# Reshaping a minibinder for a LuxR-family regulator

The target is a LuxR-family transcriptional regulator from *Gloeothece verrucosa*.

Target sequence: MYSLSLFDETEMEIVKAFCKGSVENSKLRKELNLSESTICYRLKAIRLKMHANDLEELAYKFCSLRFIEEFPSDNLAQYYSTSFTETEQKILRLICQGIYKPRLIANCINCKISTVKTHLGNIRNKLHCSKTAEVIIKVFQSGIARKLSDNASPS

Starting binder: NDKGFTKEELEELLAFVQKIEDKVEDLFKSGKFTSKIVKKVIKKIVKFIGKGDPEEAEQVKRRLKKAENNPKSFLFVLRLIIALLKAQLQ

The two are predicted to dock like this:
């Protein structure tokens, strides 16, 4: 038995800001002029309704459902192959498939978890992101995810 | 036990709301978005939801009616409903 629990107005404003890349409490507070306790409580409620255990899963679920409307002009997607190393590109492909936890990435590319965390840090720096949830959103916003889907054609 | 939706009902609702979202987007792009059409859309969605959960149908009605005069806001609410339905079905 399943229940549909639609977001209230405050939750809808948080979702809108989150999907534009404001995934941190401090950014959401500033953008929406809401208290940190309100942001924290409402993000938890949103995650529960979306069956998402953390902000990365929440970001992926919104992005993978093509919820994100705004794509920047394709500057970043155009420079994907020259902006990221081969290993970084492998990790970005895994992220677009929903494999974003460092342990799972490490298993997929056969390296230490600490090495994956270093690569994720480099990716965050190149995308000017502080959190992996923001990386997920920016990858889908920038058209990189569409480019990766085109290149993921079989054989 | 007597409230909520089966998986099949959620799948039907998802397909229904997706068709509506496509039509509303087309109406917005063509300049034919009217509150009369939107009110008919609201009634259909609320009726479908009300079969499984009348209280949730009332909440959905309030959200959609608040957005009925703004096509971008209305599409945003429809997309939130679609996202929630997809999350339940995964």
């Amino acid at each position: 038995m399943y229940s549909l629990s639609l977001f209230d107005e405050t939750e809808m404003e948080i979702v809108k800001a989150f999907c534009k890349g404001s995934v941190e409490n401090s950014k959401l507070r500033k953008e929406l002029n809401l208290s940190e306790s309100t942001i924290c409580y409402r993000l938890k409620a949103i995650r529960l309704k979306m069956h998402a255990n953390d902000l990365e899963e929440l970001a992926y679920k919104f992005c993978s459902l093509r919820f994100i409307e705004e794509f920047p002009s394709d500057n970043l997607a155009q420079y994907y192959s020259t902006s990221f190393t081969e290993t970084e590109q492998k990790i970005l492909r895994l992220i677009c498939q929903g494999i974003y936890k460092p342990r799972l990435i490490a298993n997929c590319i056969n390296c230490k978890i600490s090495t994956v965390k270093t690569h994720l840090g480099n990716i965050r720096n190149k995308l000017h992101c502080s959190k992996t949830a923001e990386v997920i959103i920016k990858v889908f916003q920038s058209g990189i995810a569409r480019k990766l889907s085109d290149n993921a054609s079989p054989s | 036990n007597d409230k909520g939706f089966t998986k099949e009902e959620l799948e039907e609702l998802l397909a229904f709301v997706q068709k509506i979202e496509d039509k509303v987007e087309d109406l917005f792009k063509s300049g034919k978005f009217t509150s009369k059409i939107v009110k008919k859309v609201i009634k259909k969605i609320v009726k479908f939801i009300g079969k499984g959960d009348p209280e949730e149908a009332e909440q959905v009605k309030r959200r959609l009616k608040k957005a009925e005069n703004n096509p971008k806001s209305f599409l945003f609410v429809l997309r939130l409903i679609i996202a929630l339905l997809k999350a339940q079905l995964q």

Every structure and binding outcome here is a computational prediction, not a measurement.

## Helix 4 and the target's N-terminal loop

Suppose the binder had methionine in place of Ile81, which touches the target's Leu6, and arginine in place of Lys86, which touches its Leu65. What would happen to binding? It is predicted to weaken. Met81 meets the target's Leu4 instead, and Arg86 sits near the target's Arg66. Repulsion between those positive charges may contribute, though neither substitution is tested alone.

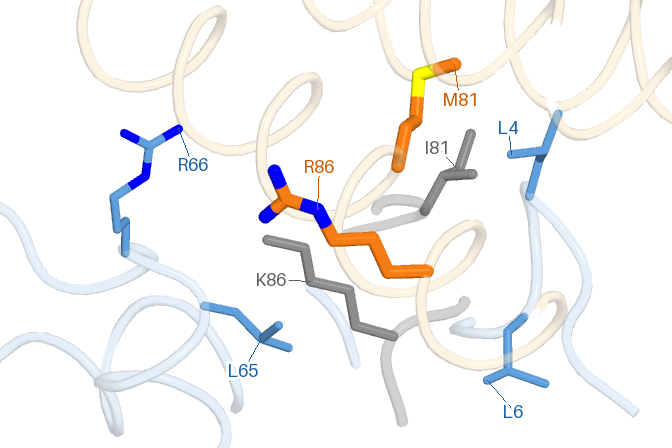
Methionine at 81 and arginine at 86 near the target's Leu4, Leu6, Leu65 and Arg66, with old side chains gray, new ones orange and target residues blue. Dashes in these pictures mark polar contacts in a single prediction; the description keeps to bonds found in a majority of the models.

The binder's Leu84 nestles among the target's Leu6, Phe7, Lys49 and Met50. Should we worry about asparagine in its place? Yes, binding is predicted to worsen sharply. The binder shifts, and Asn84 hydrogen-bonds to the target's Ser3 backbone while touching Leu4 and Leu6. New salt bridges to the target's Arg66 do not compensate. A polar amide probably suits this greasy pocket poorly.

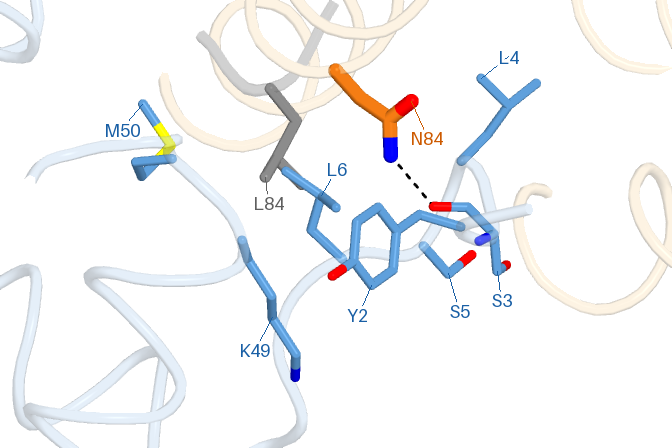
Asparagine in place of Leu84, with the target's Tyr2 through Leu6, Lys49 and Met50.

If you kept both positions hydrophobic, with valine in place of Ile81 and methionine in place of Leu84, what would you anticipate? A steep decline in predicted binding, with no reliable placement on the target. Shape may matter as well as greasiness, but the two substitutions cannot be separated.

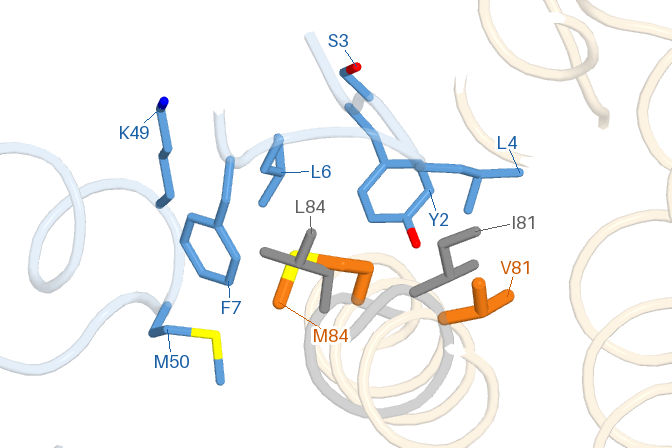
Valine at 81 and methionine at 84, near the target's Leu4, Leu6, Phe7, Lys49 and Met50.

## Around the target's Tyr2 and Leu4

The binder's Lys7 rests against the target's Tyr2, and its Ile49 against Leu4. Would glutamate in place of Lys7 and leucine in place of Ile49 improve on the parent sequence, our best so far? No, the prediction is a setback. Both new residues only graze their partners. The binder's Asp53 gains a hydrogen bond to the target's Ser3, apparently too little to offset the looser packing.

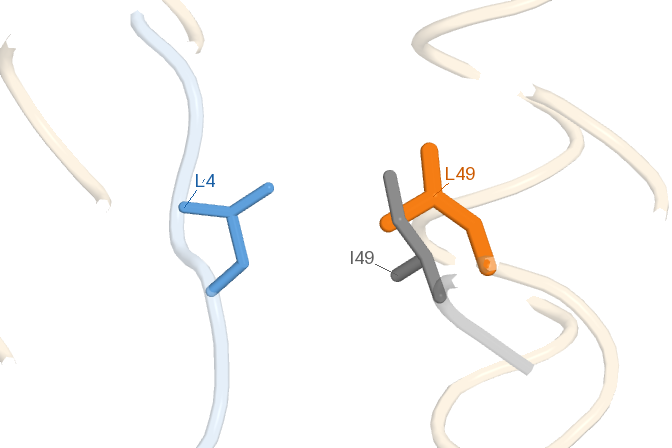
Leucine in place of Ile49, beside the target's Leu4.

Suppose we put aspartate in place of Leu10, which contacts the target's Tyr2, and tryptophan in place of Ile81, beside its Leu6. What then? Binding would probably weaken greatly. Asp10 just brushes the target's Met1, while Trp81 touches Leu4 and hydrogen-bonds to Ser3. The binder moves, losing the backbone hydrogen bond from its Phe5 to the target's Tyr2. The new charge, the added bulk or both could be responsible.

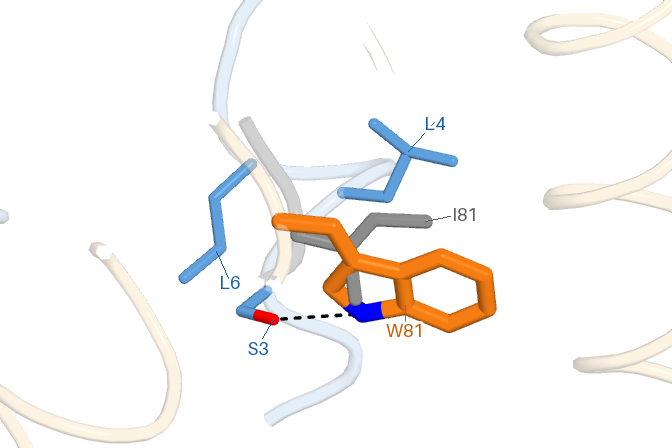
Tryptophan in place of Ile81, with the target's Ser3, Leu4 and Leu6.

## Helix 4 across the target's hydrophobic face

The binder's Leu80 contacts the target's Phe7, Met12, Val15 and Phe67, and its Ala87 touches Met50. Might isoleucine in place of Leu80 and valine in place of Ala87 wreck binding? No, they are predicted to enhance it, and both join the parent sequence. Ile80 keeps those partners except Val15, while Val87 reaches His51 as well as Met50. Valine may fill space that alanine leaves open, though either substitution could supply the gain.

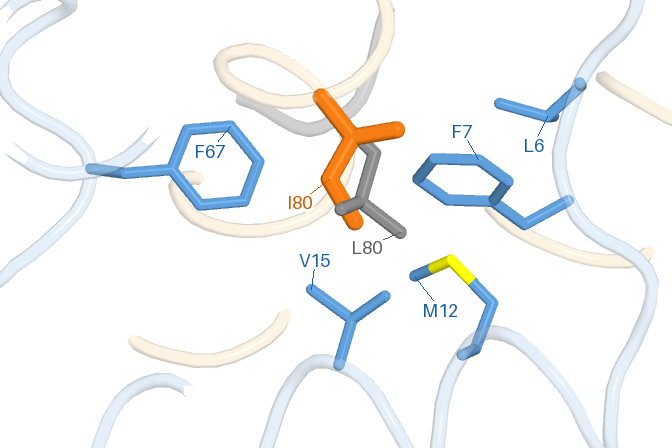
Isoleucine in place of Leu80, among the target's Leu6, Phe7, Met12, Val15 and Phe67.

What would you expect from glutamine in place of the binder's Arg79, which leans on the target's Phe67? An improvement in predicted binding, so this is carried forward too. Gln79 touches both Phe67 and Arg66, and a neutral side chain is plausibly more comfortable beside that positive charge. The binder's Phe76 also gains contact with the target's Cys19, Ile80 with Val15, and Glu56 with the Ser5 backbone.

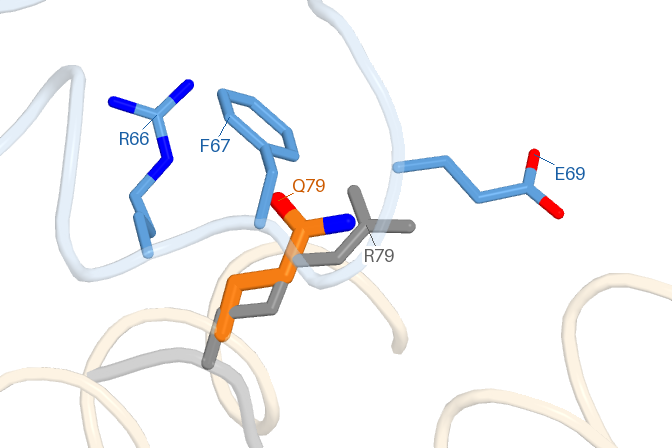
Glutamine in place of Arg79, near the target's Arg66, Phe67 and Glu69.

In this parent sequence, Leu84 touches the target's Leu4 along with Leu6, Phe7, Lys49 and Met50. Would asparagine in its place be an upgrade now? No, it is a major predicted setback, with no dependable binding arrangement. As in the earlier round, the pocket seems to need a nonpolar occupant.

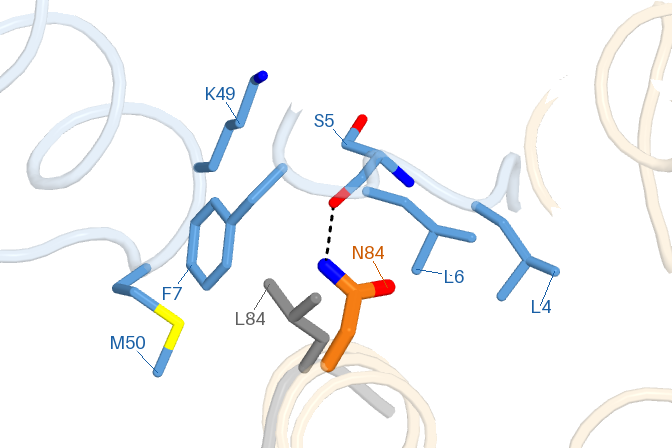
Asparagine in place of Leu84, with the target's Leu4 through Phe7, Lys49 and Met50.

The binder's Ile80 now sits among the target's Phe7, Met12, Val15 and Phe62, while its Gln88 skims Tyr2, Ser3, Lys49 and His51. What would phenylalanine in place of Ile80 and methionine in place of Gln88 do? Binding would probably fall steeply, and the binder's position becomes uncertain. The ring may overcrowd the site, but methionine could share the blame.

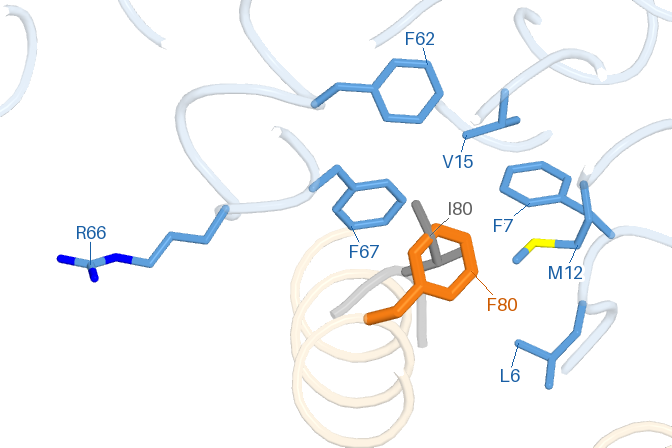
Phenylalanine in place of Ile80, with target residues including Phe7, Met12, Val15 and Phe62.

## Helices 3 and 4 along the target's loop

The binder's Glu56 lies against the target's Leu4 and Ser5 and hydrogen-bonds to the backbone of Ser5 and Leu6. Is phenylalanine in its place cause for concern? Yes, binding is predicted to worsen. Phe56 touches all three residues, but its ring cannot replace those hydrogen bonds, the likely cost. The binder's Gln59 picks up one to Leu6, while several helix 4 contacts slip away.

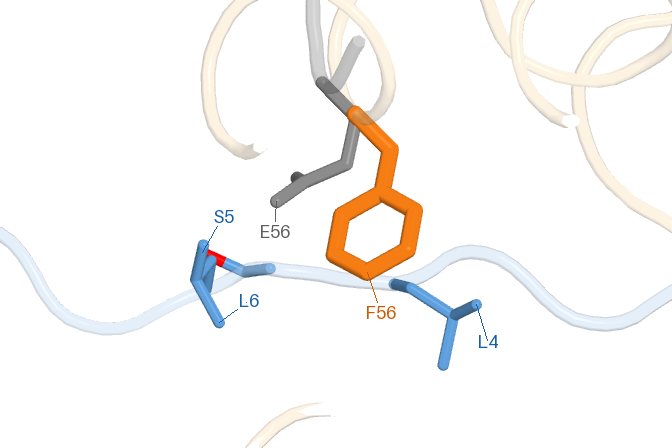
Phenylalanine in place of Glu56, beside the target's Leu4, Ser5 and Leu6.

What would you anticipate from leucine in place of the binder's Ile81, which now contacts the target's Leu4? A decline in predicted binding. Leu81 still touches Leu4, but the binder's Leu84 no longer does, Glu56 loses its bond to the target's Ser5, and Phe76 leaves Cys19. Isoleucine's branching may help hold the surrounding interface in position.

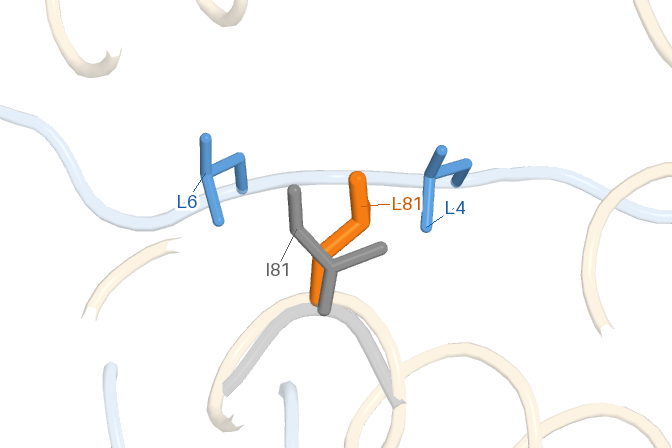
Leucine in place of Ile81, near the target's Leu4 and Leu6.

Would combining phenylalanine in place of Glu56, which grips the target's backbone, with asparagine in place of Leu84, which fills its pocket, beat the parent sequence? No, predicted binding is far poorer, and no convincing complex emerges. Each substitution is unfavorable alone, and together they presumably remove two anchors.

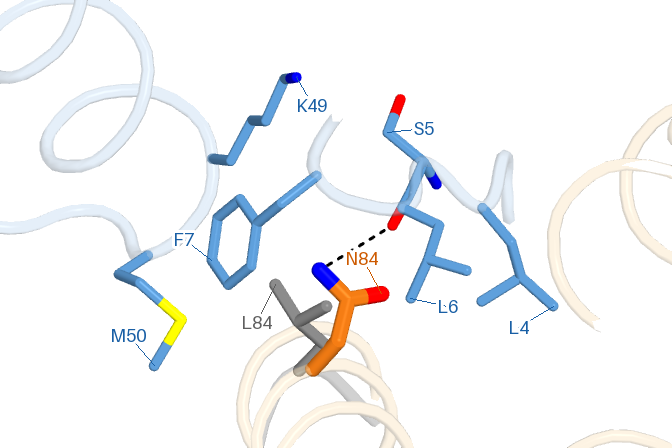
Asparagine in place of Leu84, by the target's Leu4 through Phe7, Lys49 and Met50.

Suppose asparagine in place of the pocket-filling Leu84 came with alanine in place of Gln88, which only brushes the target. What would happen? Binding would probably weaken drastically, again without a trustworthy placement. Asn84 alone does as much, so this round says little about alanine.

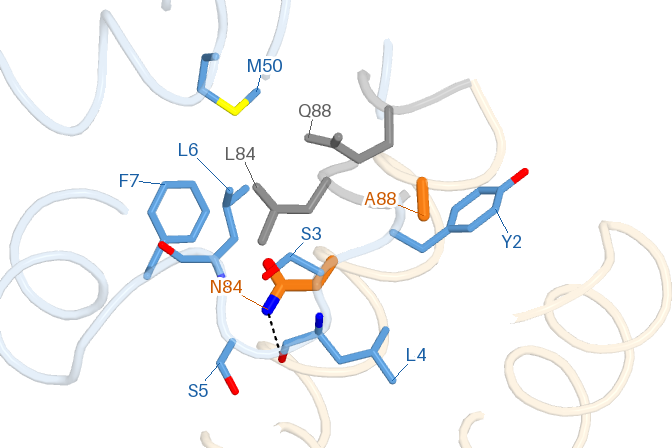
Asparagine at 84 and alanine at 88, with the target's Tyr2 through Phe7 and Met50.

The binder's Arg63 lies along the target's Leu6, Asp8, Glu9 and Met12 and hydrogen-bonds to the Phe7 backbone. Should we fear leucine in its place, together with phenylalanine in place of the backbone-binding Glu56? Yes, binding is predicted to deteriorate badly, with the docking left unresolved. The drop exceeds that for Phe56 alone, suggesting that arginine's hydrogen bond or its charge near two acidic residues matters.

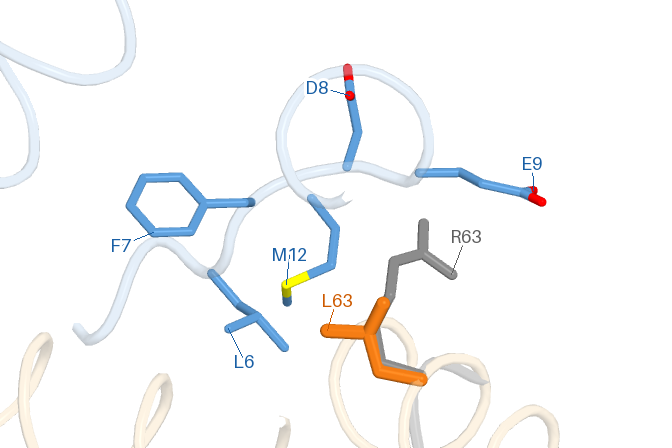
Leucine in place of Arg63, overlaid on the parent's pose beside the target's Leu6, Phe7, Asp8, Glu9 and Met12.

## The rim of helix 4

The binder's Lys72 makes no consistent contact with the target. What would you expect from glutamate in its place? A large decline in predicted binding. Glu72 forms a salt bridge with the target's Lys20, but the binder shifts, and its Phe5, Lys7 and Leu10 all lose the target's Tyr2. The new attraction may draw the binder away from a better fit.

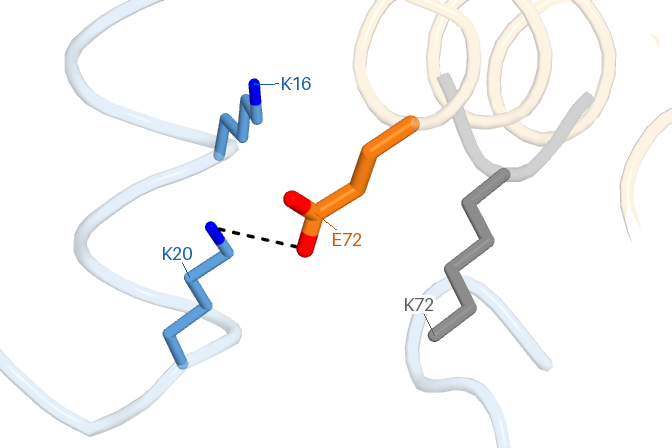
Glutamate in place of Lys72, near the target's Lys16 and Lys20.

## What this target wants

The best design carries Gln79, Ile80 and Val87, and is predicted to bind far better than the starting binder.

Final sequence: NDKGFTKEELEELLAFVQKIEDKVEDLFKSGKFTSKIVKKVIKKIVKFIGKGDPEEAEQVKRRLKKAENNPKSFLFVLQIIIALLKVQLQ

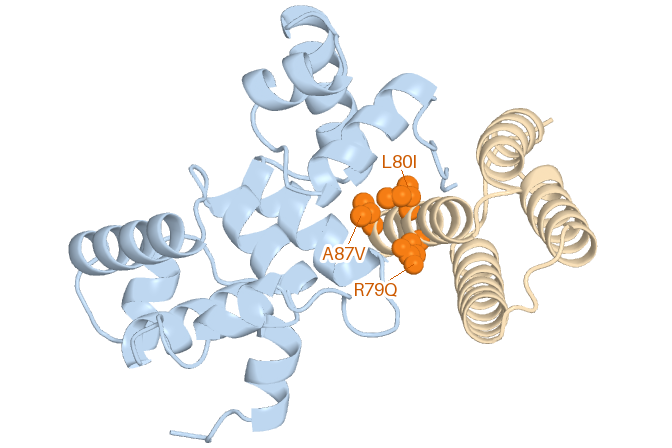
The final complex, with the target pale blue, the binder pale orange and side chains that differ from the start as orange spheres.

The predictions favor a well-fitted hydrophobic face on binder helix 4. That means leucine at 84 in the target's Leu6, Phe7 and Met50 pocket, and isoleucine at 81 against its Leu4. Isoleucine at 80 and valine at 87 are favored as a pair, with Phe76 extending the face to the target's Cys19. Beside the target's Arg66, neutral glutamine at 79 is preferred to arginine.

On helix 3, they favor side chains that hydrogen-bond to the target's loop backbone, as Glu56 and Arg63 do, while Lys66 pairs with the target's Glu9. The binder's Phe5, Lys7 and Leu10 hold the target's Tyr2, a grip lost in several poorly scoring variants.

The models argue against asparagine at 84, phenylalanine at 56, leucine at 81 and glutamate at 72, and less conclusively against large rings at 80 or 81 and arginine at 86. Here, a new salt bridge is not expected to repay the loss of an established fit.